Q: Which surface of the target does this binder cover? The target is a DUF2507 domain-containing protein from Bacillales, and the binder is a nanobody.

Target: MELKPEHAETDNGKPTEFGYALFRDHILPSVLGRHEEEILYWAGKELASEFPLFDMDEAPGFFLEAGWGSLSRESPGKREIIYVLEPDPEQVRKGRRCFSVEAGFLAGQYQKIHNRISECRPELDRKQGVVKLTLAWE

Starting binder: ELQLVESGGGLVQAGGSLTVSCAASGFTIGLIVTGWSRQAPGKERELVAYIRWGGSTNYEDTVKGRFTISRDNAKNTLYLQMNSLKPEDTAMYYCARRNFSSGGTFYWGQGTQVTVSG

This is the structural model for those sequences.
């Protein structure tokens, strides 16, 4: 619909949801190919270095401000923390978005805050539209 | 747009009490670290108290036991109750919100003046 030029220009000074999806779901996979998961994980760790948090309790706030979705924490284990990420559920149901940047960010923050090497693994739950992020250390 | 509007400052006698308020817009106050800073004449701004999204609080040593930070999520409003006020508490008080994009600093409001006379 040509319906409304003003609808198409509701916020010229800010990225649109579509513009973000173009980069995350189309440009990055096209450029990175089979290396997307590994490279985005590393990029997430680099982001943690550029945007240090005071502690892990700040991660949910960062995720919301970055447009990554709603992050919550499940009960921790002895050597792990389980986060549940609720992004746009359609992006999880489609199964196309790689969440390795989010995982790398959490691992990088934990390593810097606690001085422990850690890794984080994303697992998609397409039915529920959520991503389980298991952050673990030795 | 992100806005932090402080109010409730004024003149109070030493030993007295005062509560300042911060009306927040452009974000949800309970989902990010918010707090209060102050700047006395000729001094650098210092963070006085903050409250995390999970509700835990932290206080600068000189105000522990005298100041209480709280929030009302329904009104999207942050409060600082200041008791047992001292002349040294005289300062401009600023509402603050965590600023992730600048390496861990805060966004500030315009401030509200608190003056404690002895």
């Amino acid at each position: 619909m040509e319906l409304k030029p003003e609808h198409a220009e509701t916020d010229n000074g800010k990225p649109t949801e579509f513009g973000y999806a173009l980069f995350r779901d189309h440009i990055l996979p096209s450029v990175l190919g089979r290396h997307e998961e590994e490279i985005l994980y590393w990029a997430g760790k680099e982001l943690a270095s550029e945007f240090p948090l005071f502690d892990m309790d700040e991660a949910p706030g960062f995720f919301l401000e970055a447009g990554w979705g709603s992050l919550s924490r499940e009960s921790p284990g002895k050597r792990e923390i389980i986060y549940v990420l609720e992004p746009d559920p359609e992006q999880v149901r489609k199964g196309r978005r790689c969440f390795s940047v989010e995982a790398g960010f959490l691992a990088g923050q934990y390593q810097k805050i606690h001085n422990r090497i850690s890794e984080c693994r994303p697992e998609l739950d397409r039915k529920q539209g959520v991503v389980k992020l298991t952050l673990a250390w030795e | 747009e992100l806005q932090l509007v402080e109010s409730g400052g004024g003149l109070v006698q030493a030993g007295g009490s005062l509560t300042v308020s911060c009306a927040a817009s452009g974000f949800t106050i309970g989902l990010i670290v918010t707090g209060w800073s102050r700047q006395a004449p000729g001094k650098e701004r210092e963070l006085v108290a903050y409250i995390r999204w999970g509700g835990s609080t932290n206080y600068e040593d000189t105000v522990k036991g005298r100041f209480t930070i709280s929030r009302d999520n329904a009104k999207n409003t942050l409060y600082l109750q200041m008791n047992s006020l001292k002349p040294e508490d005289t300062a401009m008080y600023y509402c603050a919100r965590r600023n992730f994009s600048s390496g861990g600093t805060f966004y500030w409001g315009q401030g509200t003046q608190v003056t404690v006379s002895g």

A: A mostly helical patch where the target's acidic D55, D57, E58 and E65 lie among hydrophobic L53, F54, F62 and L64. Nanobody numbering here is sequential. All structures and binding changes are computed predictions, unconfirmed by measurement. Each variant is compared with the baseline, the best design so far.

Q: Does I32H+V33Y+R97H enhance the nanobody's binding?

A: No, it reduces predicted binding. In the baseline, CDR1's I32 grazes target E65 and V33 rests against target E58, while CDR3's R97 forms a salt bridge with target E65. The variant has no reliable pose. Losing that bridge may matter, but the three substitutions cannot be separated.

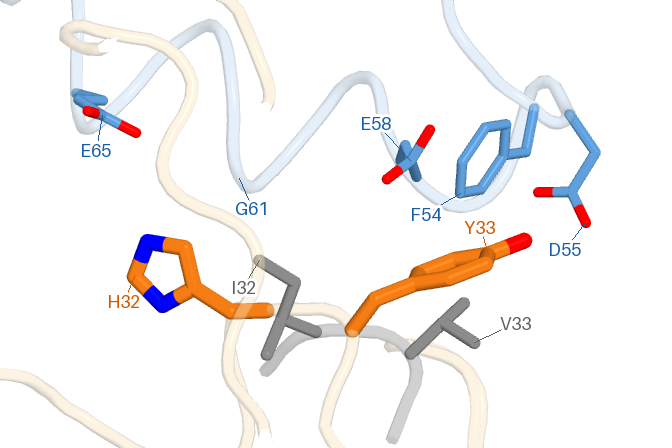
V33Y and I32H near target E58 and E65, with old side chains gray, new ones orange and target residues blue. Only one of the repeated predictions is pictured each time, with dashes for its possible hydrogen bonds; only those that persist from model to model count as bonds in the text.

Q: Is R97K+R98F+F106R an upgrade or a downgrade?

A: A predicted downgrade. Baseline R98 and F106, both in CDR3, lie against target F54, and R98 pairs with target E58. Lysine keeps the charge at 97, but phenylalanine cannot supply the salt bridge at 98. Without a dependable pose, the cause stays uncertain.

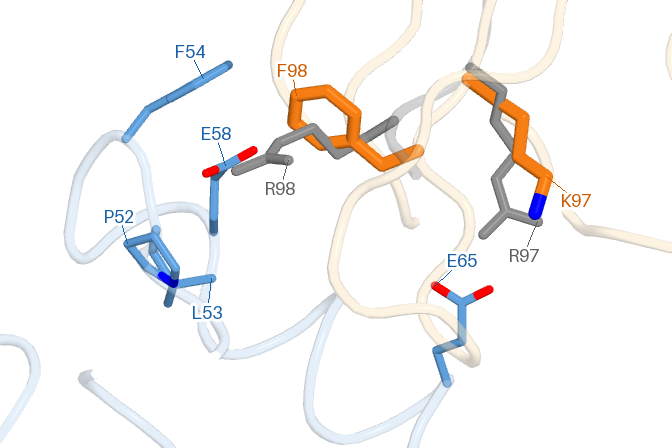
R98F and R97K laid onto the baseline pose, near target F54, E58 and E65.

Q: What would you expect from I32F?

A: Expect stronger binding, probably. Where isoleucine only brushes target E65, phenylalanine contacts target G61, L64 and E65. Glycine has no side chain, so the ring plausibly fills open space on the helix. The pose shifts too: binder W53 reaches target S72 and R73, and binder G54's backbone hydrogen-bonds to target D57. I32F joins the baseline.

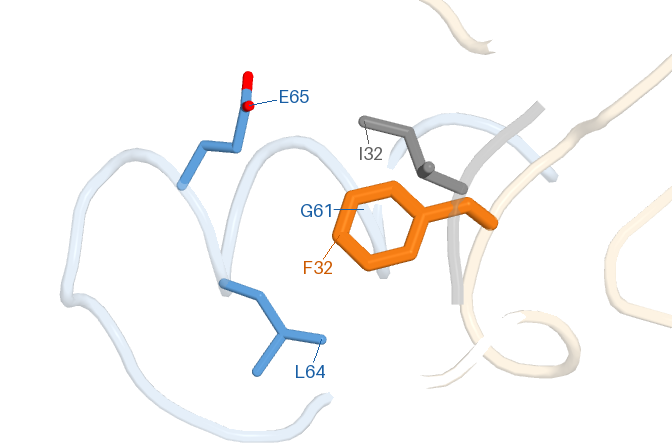
I32F with target G61, L64 and E65.

Q: Does L31Y+V33T+F100H enhance binding?

A: Yes, predicted binding improves, and all three carry forward. In CDR1, Y31 keeps leucine's contact with target L64, adds target P60 and S70, and forms a backbone-to-backbone hydrogen bond with target G61. T33 only skims target D57 and E58, which valine presses against.

In CDR3, H100 retains target E58, F62 and E65 but loses L53 and G61, while binder S101 gains hydrogen bonds to target E65. The gains may outweigh the lost packing, though no single substitution can take the credit.

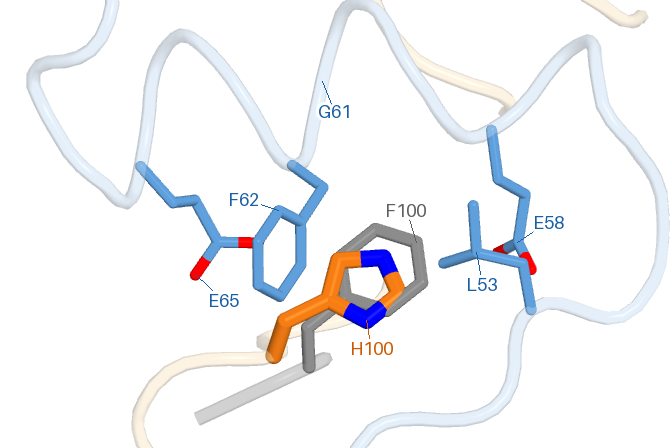
F100H with target L53, E58, G61, F62 and E65.

Q: Is H100F an upgrade or a downgrade?

A: A predicted upgrade, and it is kept. Phenylalanine recovers target L53 and G61, although the hydrogen bonds from binder positions 100 and 101 to target E65 disappear. Hydrophobic coverage seems worth more here than those bonds. This also suggests that the previous variant improves despite its histidine.

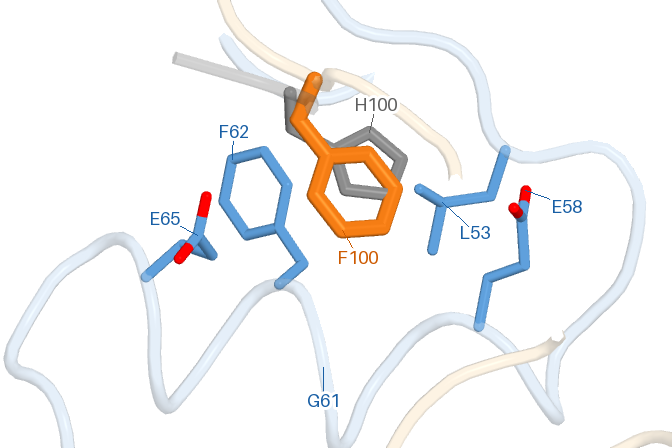
H100F with target L53, E58, G61, F62 and E65.

Q: What would you expect from G30S+T33V+W53P?

A: Expect roughly unchanged binding, so the baseline stays. CDR1 position 30 makes no lasting contact either way. V33 settles against target F54 and E58, where threonine only grazes E58. In CDR2, proline keeps target D57 and trades tryptophan's contacts with target P60, S72 and R73 for E58. The pose shifts, and binder Y31 and G54 lose their backbone hydrogen bonds to the target. Gains and losses may cancel.

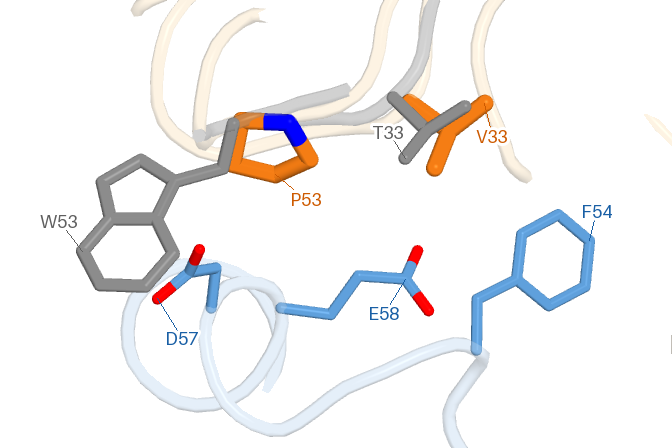
W53P and T33V near target F54, D57 and E58, with the old binder laid onto the new pose.

Q: Does R98N enhance binding?

A: No, predicted binding falls sharply. Arginine lies against target F54 and forms a salt bridge with target E58. The variant cannot be placed reliably, but short, neutral asparagine probably lacks the reach and charge to serve both neighbours.

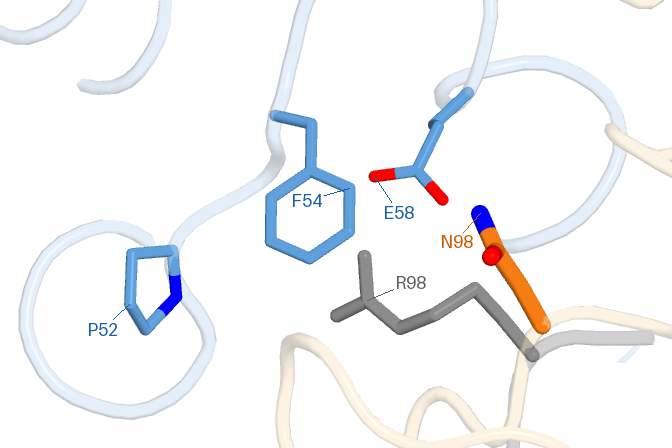
R98N laid onto the baseline pose, with target P52, F54 and E58.

Q: Is F100M an upgrade or a downgrade?

A: A large predicted downgrade. Phenylalanine spans target L53, E58, G61, F62 and E65, whereas methionine yields no trustworthy pose. Hydrophobicity alone appears insufficient, perhaps because a flexible chain cannot replace a broad, flat ring.

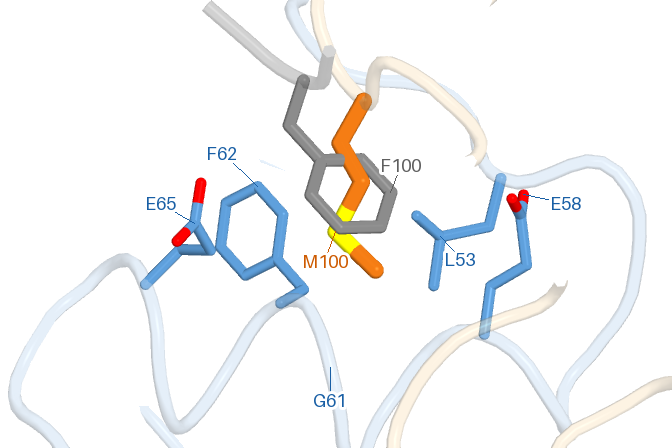
F100M laid onto the baseline pose, with target L53, E58, G61, F62 and E65.

Q: What would you expect from Y31L+W53P+S102L?

A: Expect stronger binding, probably, and all three enter the baseline. L31 gives up tyrosine's backbone bond to target G61 and touches the helix only lightly. P53 again replaces tryptophan's broad footprint with target D57 and E58. In CDR3, L102 reaches target F51, where serine has no steady partner.

As the pose shifts, binder T33 meets target F54 and hydrogen-bonds to target E58, while binder R52 and G54 release target D57. Which substitution drives the gain is unresolved.

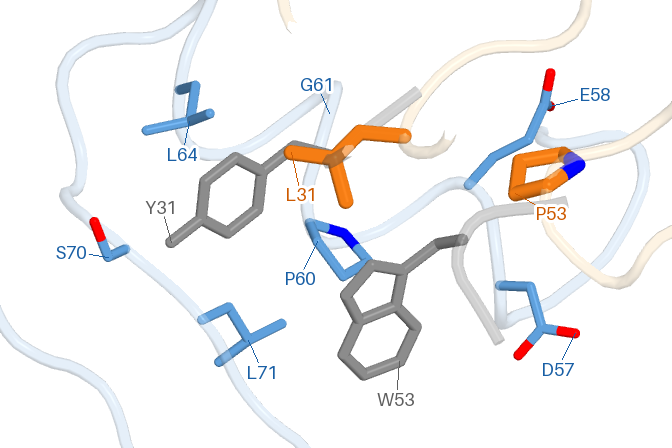
W53P and Y31L with target D57, E58, P60, G61 and L64.

Q: Does T33V alone enhance binding?

A: No, predicted binding is essentially unaltered, and T33 stays. Valine contacts target F54 and E58 but lacks the hydroxyl that bonds to E58. The pose adjusts, bringing binder Y50 and R52 against target F54, which may compensate.

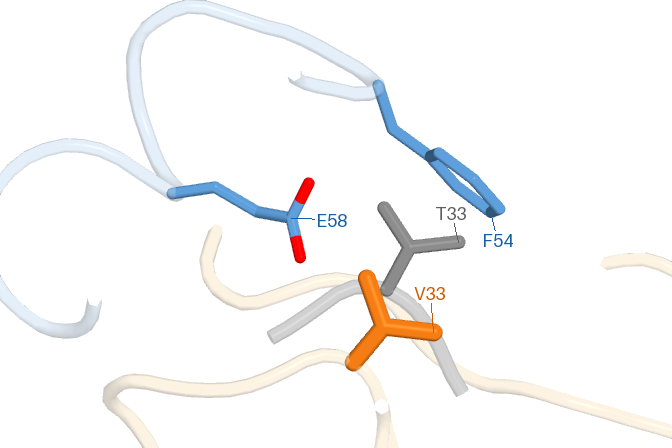
T33V with target F54 and E58.

Q: Is R97A an upgrade or a downgrade?

A: A large predicted downgrade. The salt bridge to target E65 vanishes, and alanine finds no stable contact. In the shifted pose, binder F32 also loses target E65 and binder L102 loses target F51. The arginine may help position the loops as well as pair with the acid.

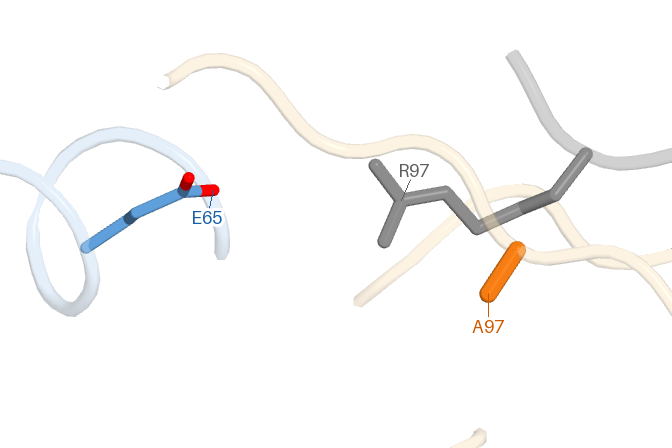
R97A with target E65.

Q: What would you expect from N99L?

A: Expect stronger binding, probably. Asparagine at this CDR3 position has no consistent target contact, whereas leucine lies against target E65, plausibly along the nonpolar part of its side chain. The pose shifts: binder Y50 and R52 meet target F54, and F100's backbone hydrogen-bonds to target E65. Binder F32 and L102 lose target E65 and F51 respectively, so those contacts seem dispensable. N99L is kept.

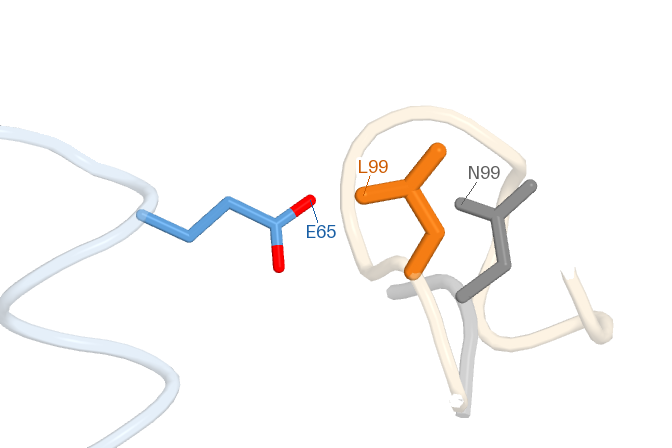
N99L with target E65.

Q: Does P53A enhance binding?

A: No, it reduces predicted binding. Both residues sit against target D57 and E58, so the contacts do not explain the loss. Proline's rigidity may help shape CDR2.

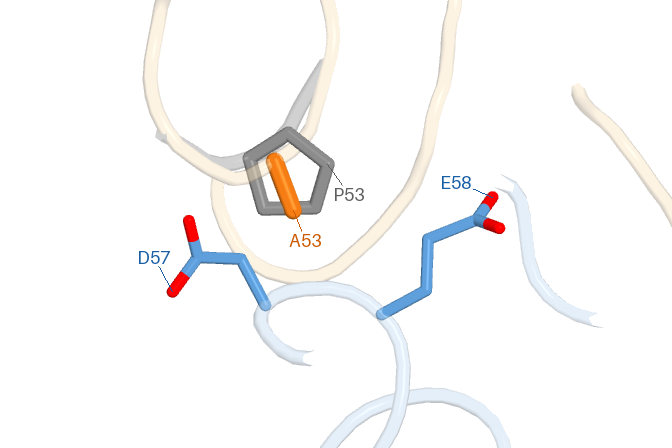
P53A with target D57 and E58.

Q: Is P53R an upgrade or a downgrade?

A: A large predicted downgrade. Proline's partners, target D57 and E58, are both acidic, yet arginine gives no credible pose. Size alone is an unlikely reason, since earlier baselines accommodate tryptophan. A long, flexible, charged residue may suit this loop's geometry poorly.

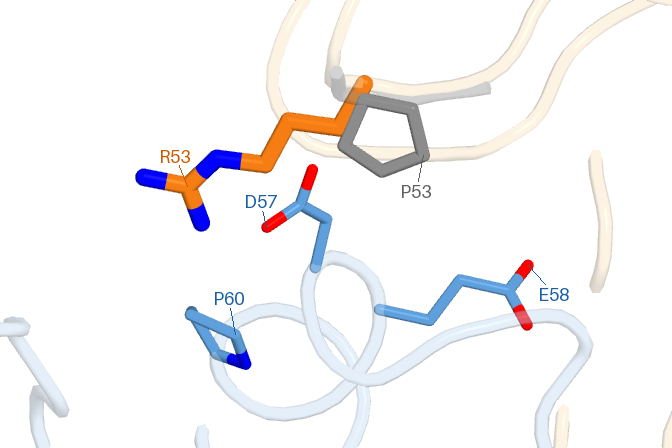
P53R with target D57, E58 and P60.

Q: What would you expect from F100L?

A: Expect much weaker binding. Leucine touches target G61 and F62 and keeps the backbone bond to target E65, but loses phenylalanine's packing against target L53, E58 and E65. Binder L99's contact and an S101 hydrogen bond, both with target E65, also go. Leucine is probably too small to cover this patch.

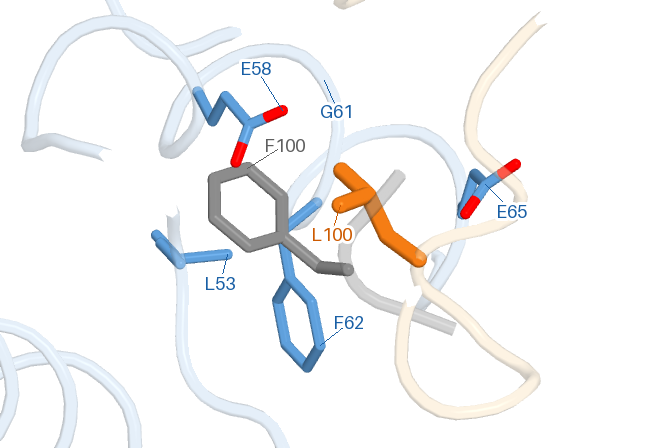
F100L with target L53, E58, G61, F62 and E65.

Q: Which design ranks highest overall?

A: The one carrying I32F+V33T+W53P+N99L+S102L relative to the start. Its predicted binding is far better, and its interface is modelled with confidence.

Final binder: ELQLVESGGGLVQAGGSLTVSCAASGFTIGLFTTGWSRQAPGKERELVAYIRPGGSTNYEDTVKGRFTISRDNAKNTLYLQMNSLKPEDTAMYYCARRLFSLGGTFYWGQGTQVTVSG

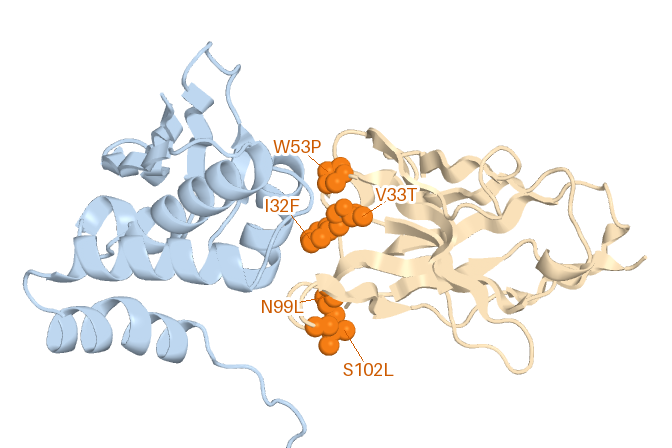
The final complex, with the target pale blue, the binder pale orange and side chains that differ from the start as orange spheres.

Q: What does this target want from a binder?

A: The predictions favor paired charges surrounded by close packing. In CDR3, that means arginine at 97 for target E65, arginine at 98 for target E58 and F54, and phenylalanine at 100 across target L53, E58, F62 and E65. Leucine at 99 and hydrogen bonds from S101 further engage target E65.

In CDR1, they favor phenylalanine at 32 over target G61 and a small branched residue at 33, either threonine or valine. In CDR2, proline at 53 beats alanine and arginine, while Y50 and R52 cover target F54 and R52 pairs with target D55.

They disfavor short, neutral replacements for either CDR3 arginine, and histidine, methionine or leucine at 100. They also caution against adding positive charge merely because an acid is nearby, as arginine at binder position 53 illustrates.